Client: The site on this LytTr DNA-binding domain protein from Staphylococcaceae mixes arginines and lysines with glutamates, aromatic rings and loop backbone. How does a minibinder satisfy both kinds of charge and still find something to pack against?

The target is: MKIQVDYSEQMTHDELLITCNKHNHDIDKLLTLINDFYNQPSYQVRDLNNDIYFIAQHDIYSFRFENRLLKIYTLKGTFILNERLYKVKEHLASHFLQISKSEIINTMFIDHLVLNKNGIIEIIFTNNDSTYSSRRYLKSIKEALKL

The starting binder is: QELTKAEQGALDDLAGLIRSVRREAFAQARRVKNAGPGNLSEELRRINEQFARQALRLLRQALRGATNPEFIREAQEIAADEILFLPALSRSLQ

The predicted pose of the binder on its target:
Amino acid sequence: MKIQVDYSEQMTHDELLITCNKHNHDIDKLLTLINDFYNQPSYQVRDLNNDIYFIAQHDIYSFRFENRLLKIYTLKGTFILNERLYKVKEHLASHFLQISKSEIINTMFIDHLVLNKNGIIEIIFTNNDSTYSSRRYLKSIKEALKL
Amino acid sequence: QELTKAEQGALDDLAGLIRSVRREAFAQARRVKNAGPGNLSEELRRINEQFARQALRLLRQALRGATNPEFIREAQEIAADEILFLPALSRSLQ
């Protein structure tokens, strides 16, 4: 695929043009990734000092409902989102995966998996934080990760 | 009988509390394995029993005054789903 970028101060908005001779599966995959990038929500969150941050969805490796709080885990820190997990689910990009009733992860941050003999999957993130699947979610996790 | 919004919130709370306790139990088990104690099986059993007691206490609290059969069933399934971690934890660490 040939990639070309043209810069112009006359542009009032950015454009992306994809030219191909026919529809194909690789172009469909590319369009999905582009659409996910542009349609990601941003969240207004707070840290432990009650300072306000704006965090893009793609920067979050895990949403965890813990101790009645919805926590946002990023490589830069942990924040609190004043929202319910089911509301967050309504606007998630396709690479997010629910692994338990209380946790949804960003699969792009998975470094590796530890597959236990009893079917429990430990998920190790790129920052060495970890989590565990619950038994009820194992089938969907295996499907999503092609295990 | 369908779940109310309050009942769904209580199920979410229960799941989050039990998973927090499970995460701590696994961290303890990992520390015990890395420290190399002389009786790893006994220490893992103790940790699993502590986790089970804590999870069942949280379940009892969530079920206090509950009458909706669907809520009771879902709460029991949440606790069972996390408590079944105990045998897997013991085997994966030995």
């Amino acid at each position: 695929m040939k990639i070309q970028v043209d810069y112009s101060e006359q542009m009032t908005h950015d454009e992306l043009l994809i030219t191909c001779n026919k529809h194909n599966h690789d172009i469909d995959k590319l369009l999905t990734l582009i659409n996910d990038f542009y349609n990601q929500p941003s969240y207004q969150v707070r840290d432990l000092n009650n300072d306000i941050y704006f965090i893009a969805q793609h920067d979050i490796y895990s949403f965890r409902f813990e101790n009645r709080l919805l926590k946002i885990y990023t490589l830069k820190g942990t924040f609190i989102l004043n929202e319910r997990l089911y509301k967050v689910k309504e606007h998630l990009a396709s690479h997010f995966l629910q692994i338990s009733k209380s946790e949804i992860i960003n699969t792009m941050f998975i470094d590796h998996l530890v597959l236990n003999k009893n079917g429990i999957i430990e998920i190790i993130f790129t920052n060495n934080d970890s989590t565990y699947s619950s038994r009820r979610y194992l089938k969907s996790i295996k499907e999503a990760l092609k295990l | 009988q369908e779940l109310t919004k309050a009942e769904q919130g209580a199920l979410d709370d229960l799941a989050g509390l039990i998973r927090s306790v499970r995460r701590e139990a696994f961290a303890q088990a990992r520390r015990v394995k890395n420290a190399g104690p002389g009786n790893l099986s006994e220490e893992l059993r103790r940790i699993n029993e502590q986790f089970a007691r804590q999870a069942l206490r949280l379940l009892r609290q969530a079920l206090r005054g509950a009458t909706n059969p669907e809520f009771i069933r879902e709460a029991q399934e949440i606790a069972a789903d996390e408590i079944l971690f105990l045998p897997a934890l013991s085997r994966s660490l030995q």

Consultant: Its first helix offers D12 and D13 to target K101 and R68, and R19 and R23 to target E103 and E66. Its third helix brings acidic side chains to target R135 and R136. All structures and outcomes here are computed predictions, not laboratory measurements.

Client: What happens with L89F and R91E together?

Consultant: Computed binding goes up, and this mutant becomes the baseline. In helix 3, L89 has no lasting partner, whereas F89 rests against target Y132. Position 91 only grazes target N118 with either side chain. Aromatic packing may help, as may less positive charge near a basic target, but the two effects cannot be separated.

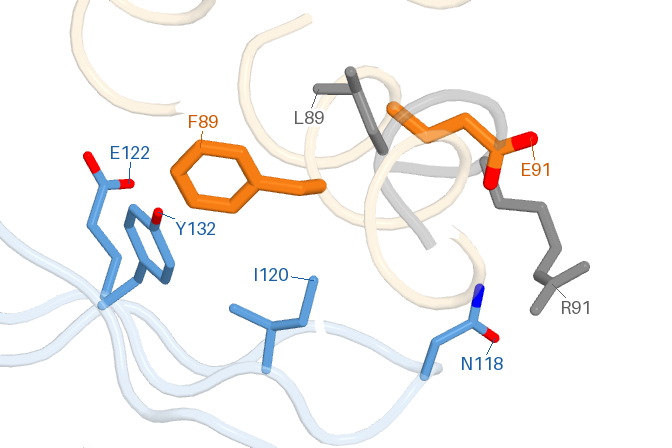
L89F and R91E near target N118 and Y132, with old side chains gray, new ones orange and target residues blue. Only one of the repeated predictions is pictured each time, with dashes for its possible hydrogen bonds; the text goes by what most predictions agree on, which may be fewer bonds.

Client: And L17I on that baseline?

Consultant: It is predicted to be harmless but no improvement, so leucine stays. In helix 1, L17 lies against target N67, which isoleucine only skims. That loosening seems to matter little.

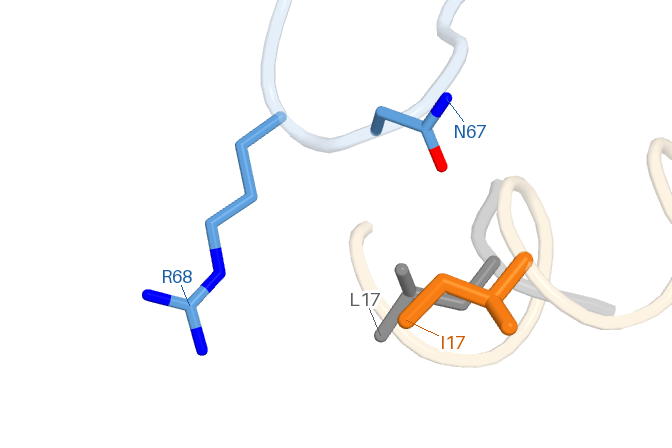
L17I beside target N67 and R68.

Client: How does R19K fare?

Consultant: The mutant is less likely to bind, by the model. R19 in helix 1 forms a salt bridge with target E103 and meets target Y132 through packing and a backbone hydrogen bond. The lysine mutant cannot be placed reliably, so its contacts are unknown. Positive charge alone appears insufficient, and arginine stays.

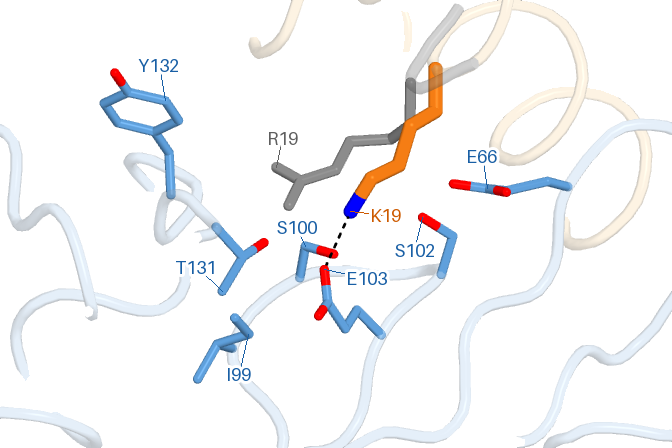
R19K with target E66, E103 and Y132.

Client: What about A88I?

Consultant: Computed binding is essentially unchanged, and alanine remains. A88 in helix 3 brushes target N118 and I120, while isoleucine finds no regular partner, so the added bulk apparently buys nothing.

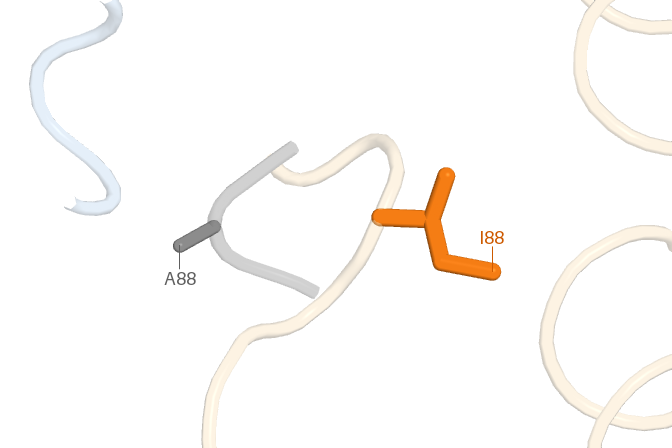
A88I, with the old binder overlaid on the new pose and no target residue near enough to draw.

Client: What does F26M do?

Consultant: It is predicted to stabilize the complex greatly, and it joins the baseline. F26 in helix 1 only grazes target E122, but methionine settles against target Y132. Elsewhere, binder R19 gains packing with target E103, binder D81 bonds to the backbone of target R136, and the backbone of binder A88 bonds to target N118. A flexible side chain may fit beside the tyrosine better than a rigid ring, letting both helices seat well.

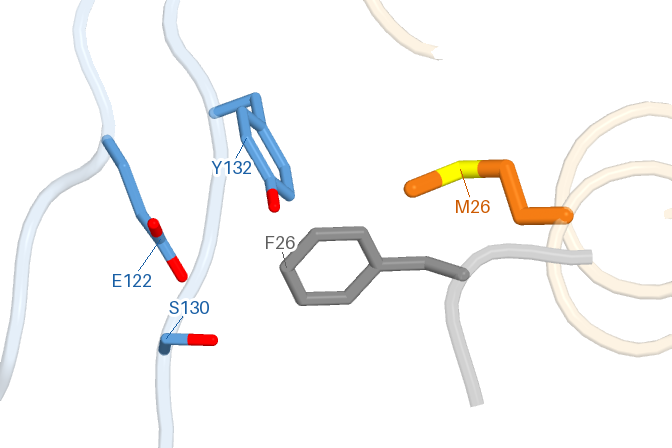
F26M near target E122, S130 and Y132.

Client: How about E91T?

Consultant: Computed binding drops sharply, so E91 stays. In the baseline, this helix 3 glutamate lies against target N118, a contact that threonine loses. The binder shifts, and helix 1 loses the links from its G9 and D13 to target R84 and from its G16 to target N67. Glutamate's reach or charge may help hold the whole binder in register.

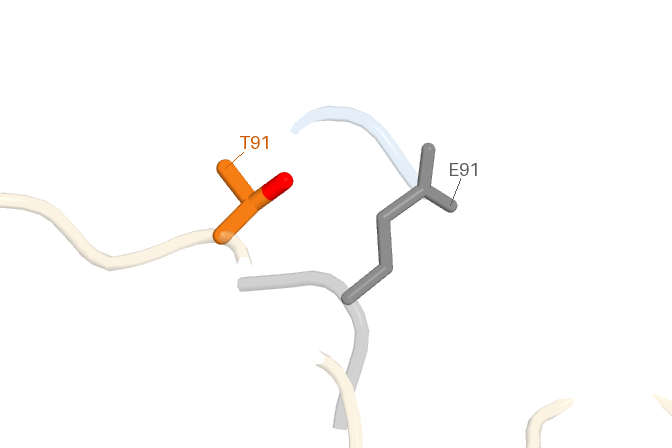
E91T, with the old binder superimposed on the new pose and no target residue within drawing range.

Client: What is the prediction for E77Y?

Consultant: This mutant is expected to be a much weaker binder. E77 in helix 3 forms a salt bridge with target R136. Tyrosine gives that up, merely brushes target R135, and the binder adopts a different placement.

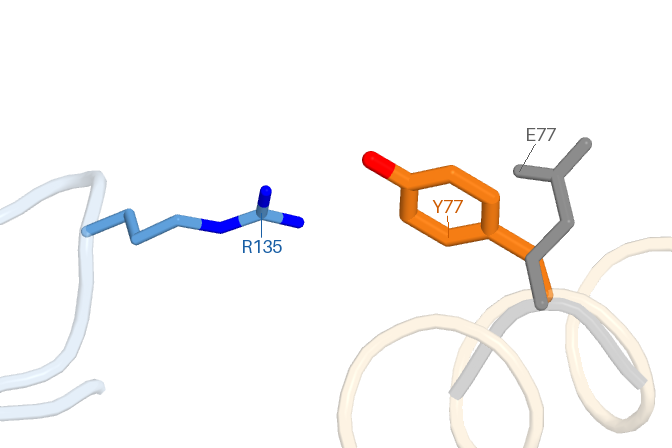
E77Y near target R135, with the old binder overlaid on the new pose.

Client: And E77L?

Consultant: It is predicted to be very harmful too, so glutamate remains. Leucine has no consistent partner, and the binder slips, losing the same helix 1 links as with E91T. Since neither an aromatic nor an aliphatic replacement serves, the negative charge facing target R136 is probably what counts.

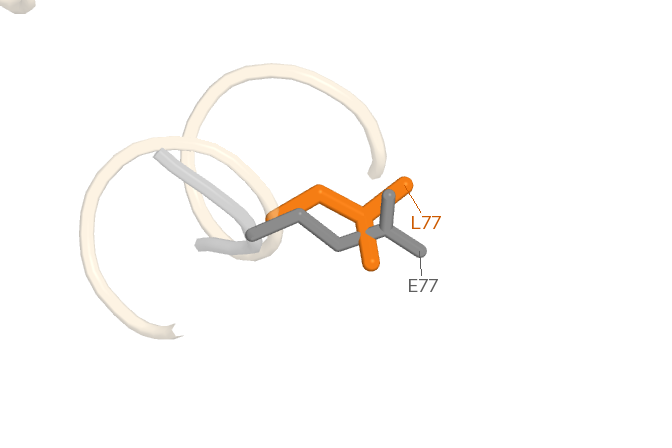
E77L, with the old binder laid over the new pose and no target residue close enough to show.

Client: What comes of L17F?

Consultant: Computed binding goes down, and leucine is kept. Phenylalanine retains the contact with target N67 and adds target R68, but the binder moves, losing its links to target R84 and the backbone bond between binder G16 and target N67. With isoleucine tolerated here, the ring may simply be too large.

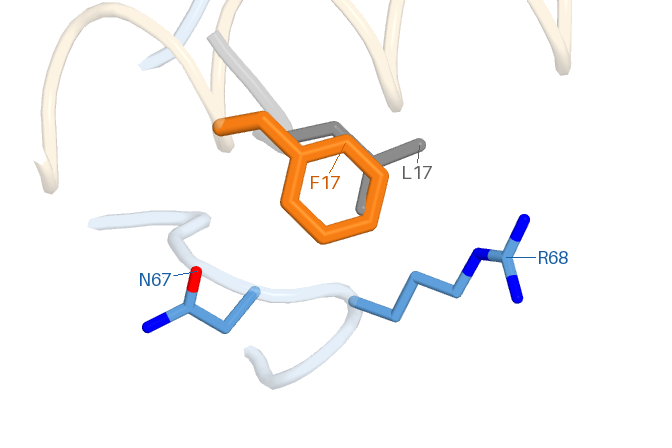
L17F beside target N67 and R68.

Client: What about M26L with R30A?

Consultant: The pair is predicted to destabilize the complex severely, and neither is kept. In helix 1, M26 rests against target Y132 and R30 skims it, while neither replacement keeps hold of the target. Losing the tyrosine contact is a plausible cause, though neither substitution can be blamed alone.

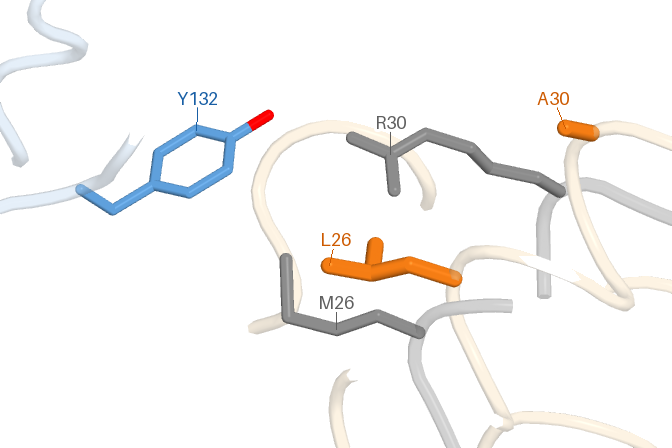
M26L and R30A near target Y132.

Client: How does K5D compare?

Consultant: The mutant is more likely to bind, by the model, and becomes the baseline. Near the start of helix 1, K5 hardly reaches target Y86, whereas the backbone of D5 hydrogen-bonds to it. Binder D12 also gains packing with target Y86 and a bond to the backbone of target L85. Because position 5 bonds through its backbone, the side chain's benefit may be indirect, perhaps through removing positive charge near target K87.

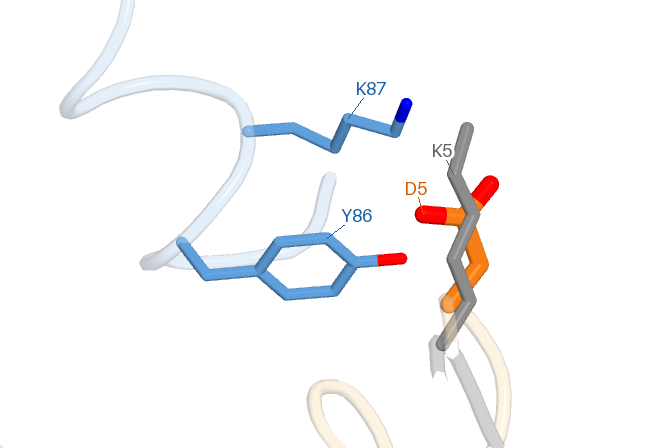
K5D beside target Y86 and K87.

Client: What happens with R19M?

Consultant: It is predicted to be harmful, so arginine stays. In this baseline, R19 forms salt bridges with target E66 and E103 and a hydrogen bond with target S102, despite the like charge of target R64 nearby. Methionine makes only glancing contact with target S100 and S102. Taken with R19K, this suggests the site favors arginine's broad, charged, hydrogen-bonding tip.

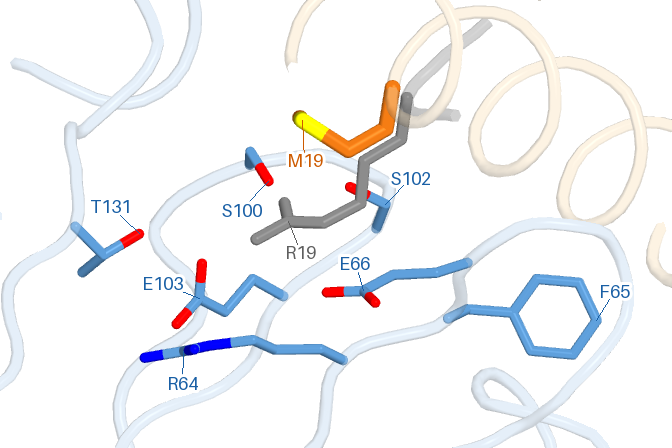
R19M among target R64, E66, S100, S102 and E103.

Client: And Q8L with D81Q?

Consultant: Computed binding falls steeply, and both are set aside. Position 8 in helix 1 contacts target Y86 either way. In helix 3, Q81 keeps aspartate's bonds to the backbone of target R135 and R136, but loses the charge and the hydrogen bond to target S134. The binder shifts, and its D5 and D12 lose hydrogen bonds around target L85 and Y86. D81Q is a reasonable suspect, but Q8L could contribute.

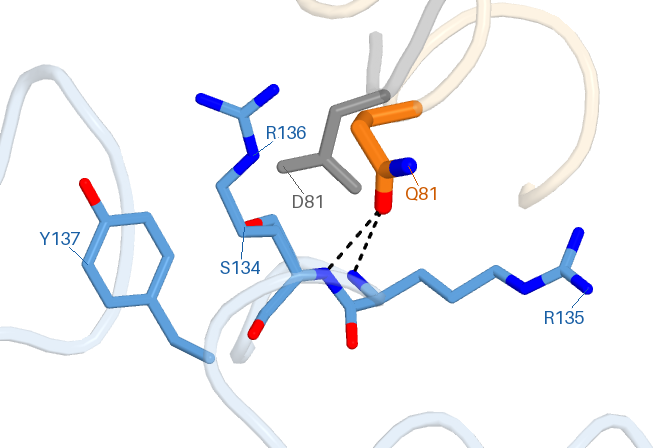
D81Q with target S134, R135 and R136.

Client: What about D12E with A62Q?

Consultant: Together they are predicted to be harmless, without gain, so the baseline stands. In helix 1, E12 keeps the packing with target F65 and the bonds to the backbone of target L85 and Y86, while its salt bridge moves from target K101 to R84. One ion pair may compensate for the other. Position 62 in helix 2 has no lasting target contact in either form.

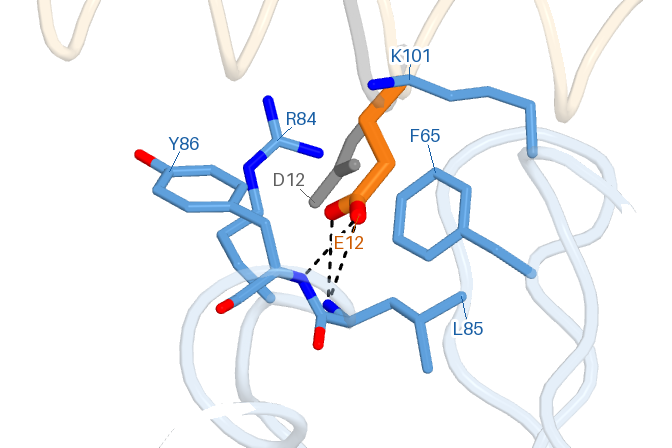
D12E among target F65, R84, L85, Y86 and K101.

Client: What does Q8Y do?

Consultant: Computed binding stays about level, and glutamine remains. Both side chains lean on target Y86, so a ring seems to offer no net advantage. Binder D12 loses its salt bridge with target K101, with no evident overall cost.

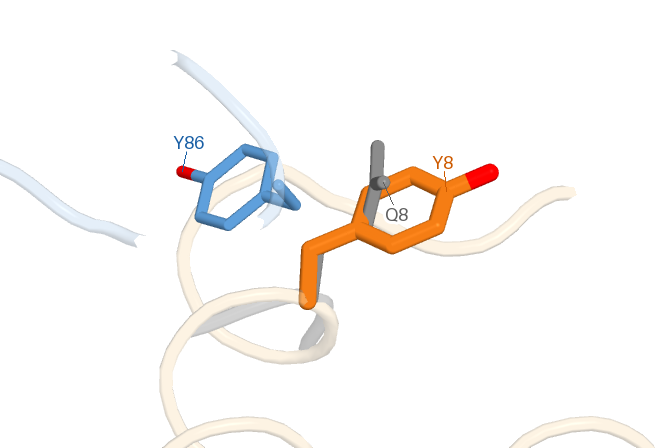
Q8Y beside target Y86.

Client: How does D12N fare?

Consultant: By the model, this mutant is far less likely to bind, so aspartate stays. Asparagine still touches target F65 and Y86 and bonds to the backbone of target L85, but loses the backbone bond to target Y86 and the salt bridge with target K101. A new bridge from binder D5 to target K87 does not compensate. Since other mutants tolerate losing that lysine partner, the requirement is probably the carboxylate itself, a good acceptor for backbone hydrogen bonds in basic surroundings.

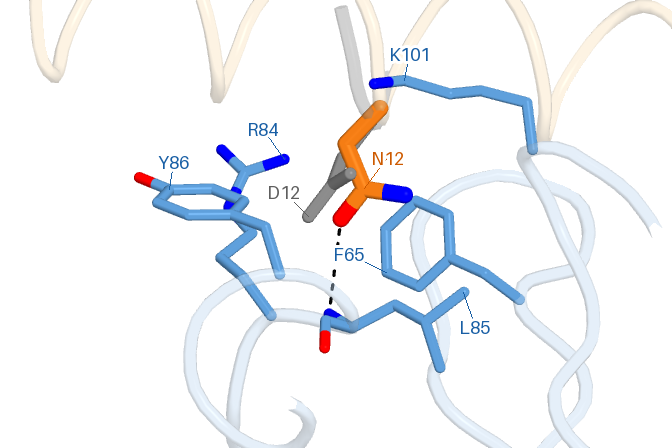
D12N among target F65, L85, Y86 and K101.

Client: And D13E?

Consultant: A weaker binder is expected, and D13 is kept. This helix 1 aspartate pairs with target R68 and R84, whereas glutamate holds only R68. Binder D12 and L17 lose packing with target F65 and N67, although binder D5 and S20 gain contacts with target K87 and N67. The shorter acid seems better spaced between the arginines.

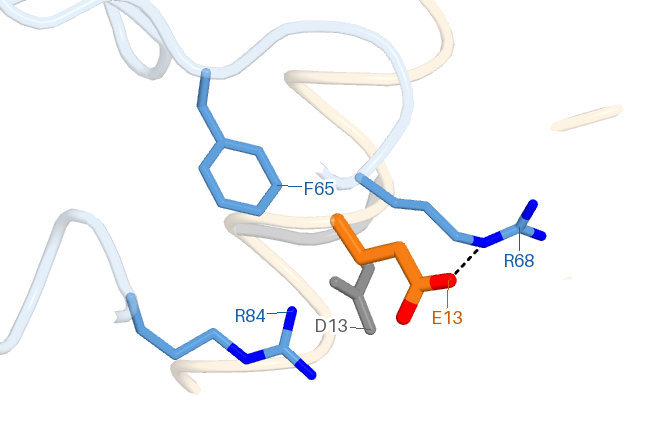
D13E near target F65, R68 and R84.

Client: What about G16S?

Consultant: It is predicted to be neutral, so glycine stays. Serine preserves the backbone-to-backbone bond from helix 1 to target N67, nestles against target F65 and E66, and bonds to the backbone of target R68. Binder D12, however, loses its bond to target L85, which may offset those gains.

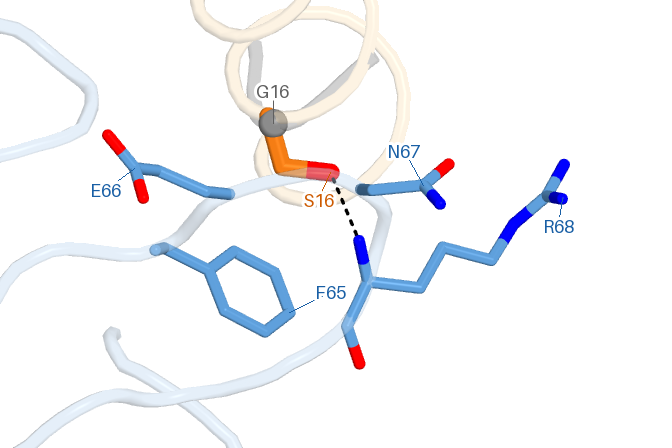
G16S with target F65, E66, N67 and R68.

Client: Which design ranks highest overall?

Consultant: The one carrying K5D, F26M, L89F and R91E. It is expected to be a much stronger binder than the start, and its interface is predicted with confidence.

Its sequence is: QELTDAEQGALDDLAGLIRSVRREAMAQARRVKNAGPGNLSEELRRINEQFARQALRLLRQALRGATNPEFIREAQEIAADEILFLPAFSESLQ

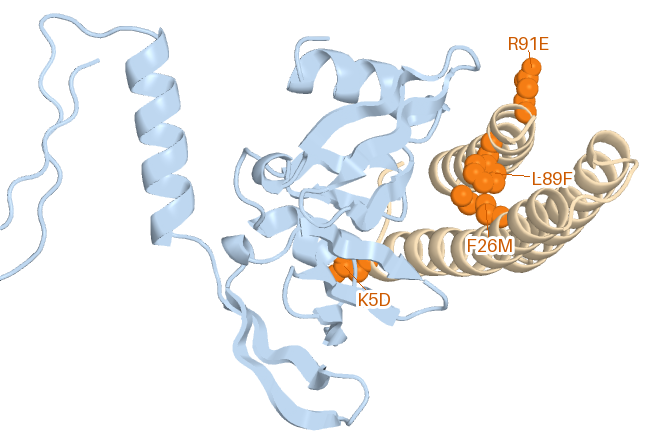
The whole final complex, with the target pale blue, the binder pale orange and the side chains that differ from the start as orange spheres.

Client: So what does this target want from a binder?

Consultant: The predictions favor well-placed acids on both contacting helices: a carboxylate at binder position 12 for the backbone of target L85 and Y86, aspartate at 13 between target R68 and R84, glutamate at 77 for target R136, and glutamate at 91 beside target N118. Aspartate at 81 probably belongs with them. They also favor arginine at 19 for target E66 and E103, and methionine at 26 against target Y132, possibly aided by phenylalanine at 89.

Binder positions 8, 16 and 88 each tolerate a larger side chain without predicted gain. The predictions argue against neutralizing position 12 or 77, lengthening the acid at 13, putting a ring at 17 or 26, using lysine or methionine at 19, and placing threonine at 91.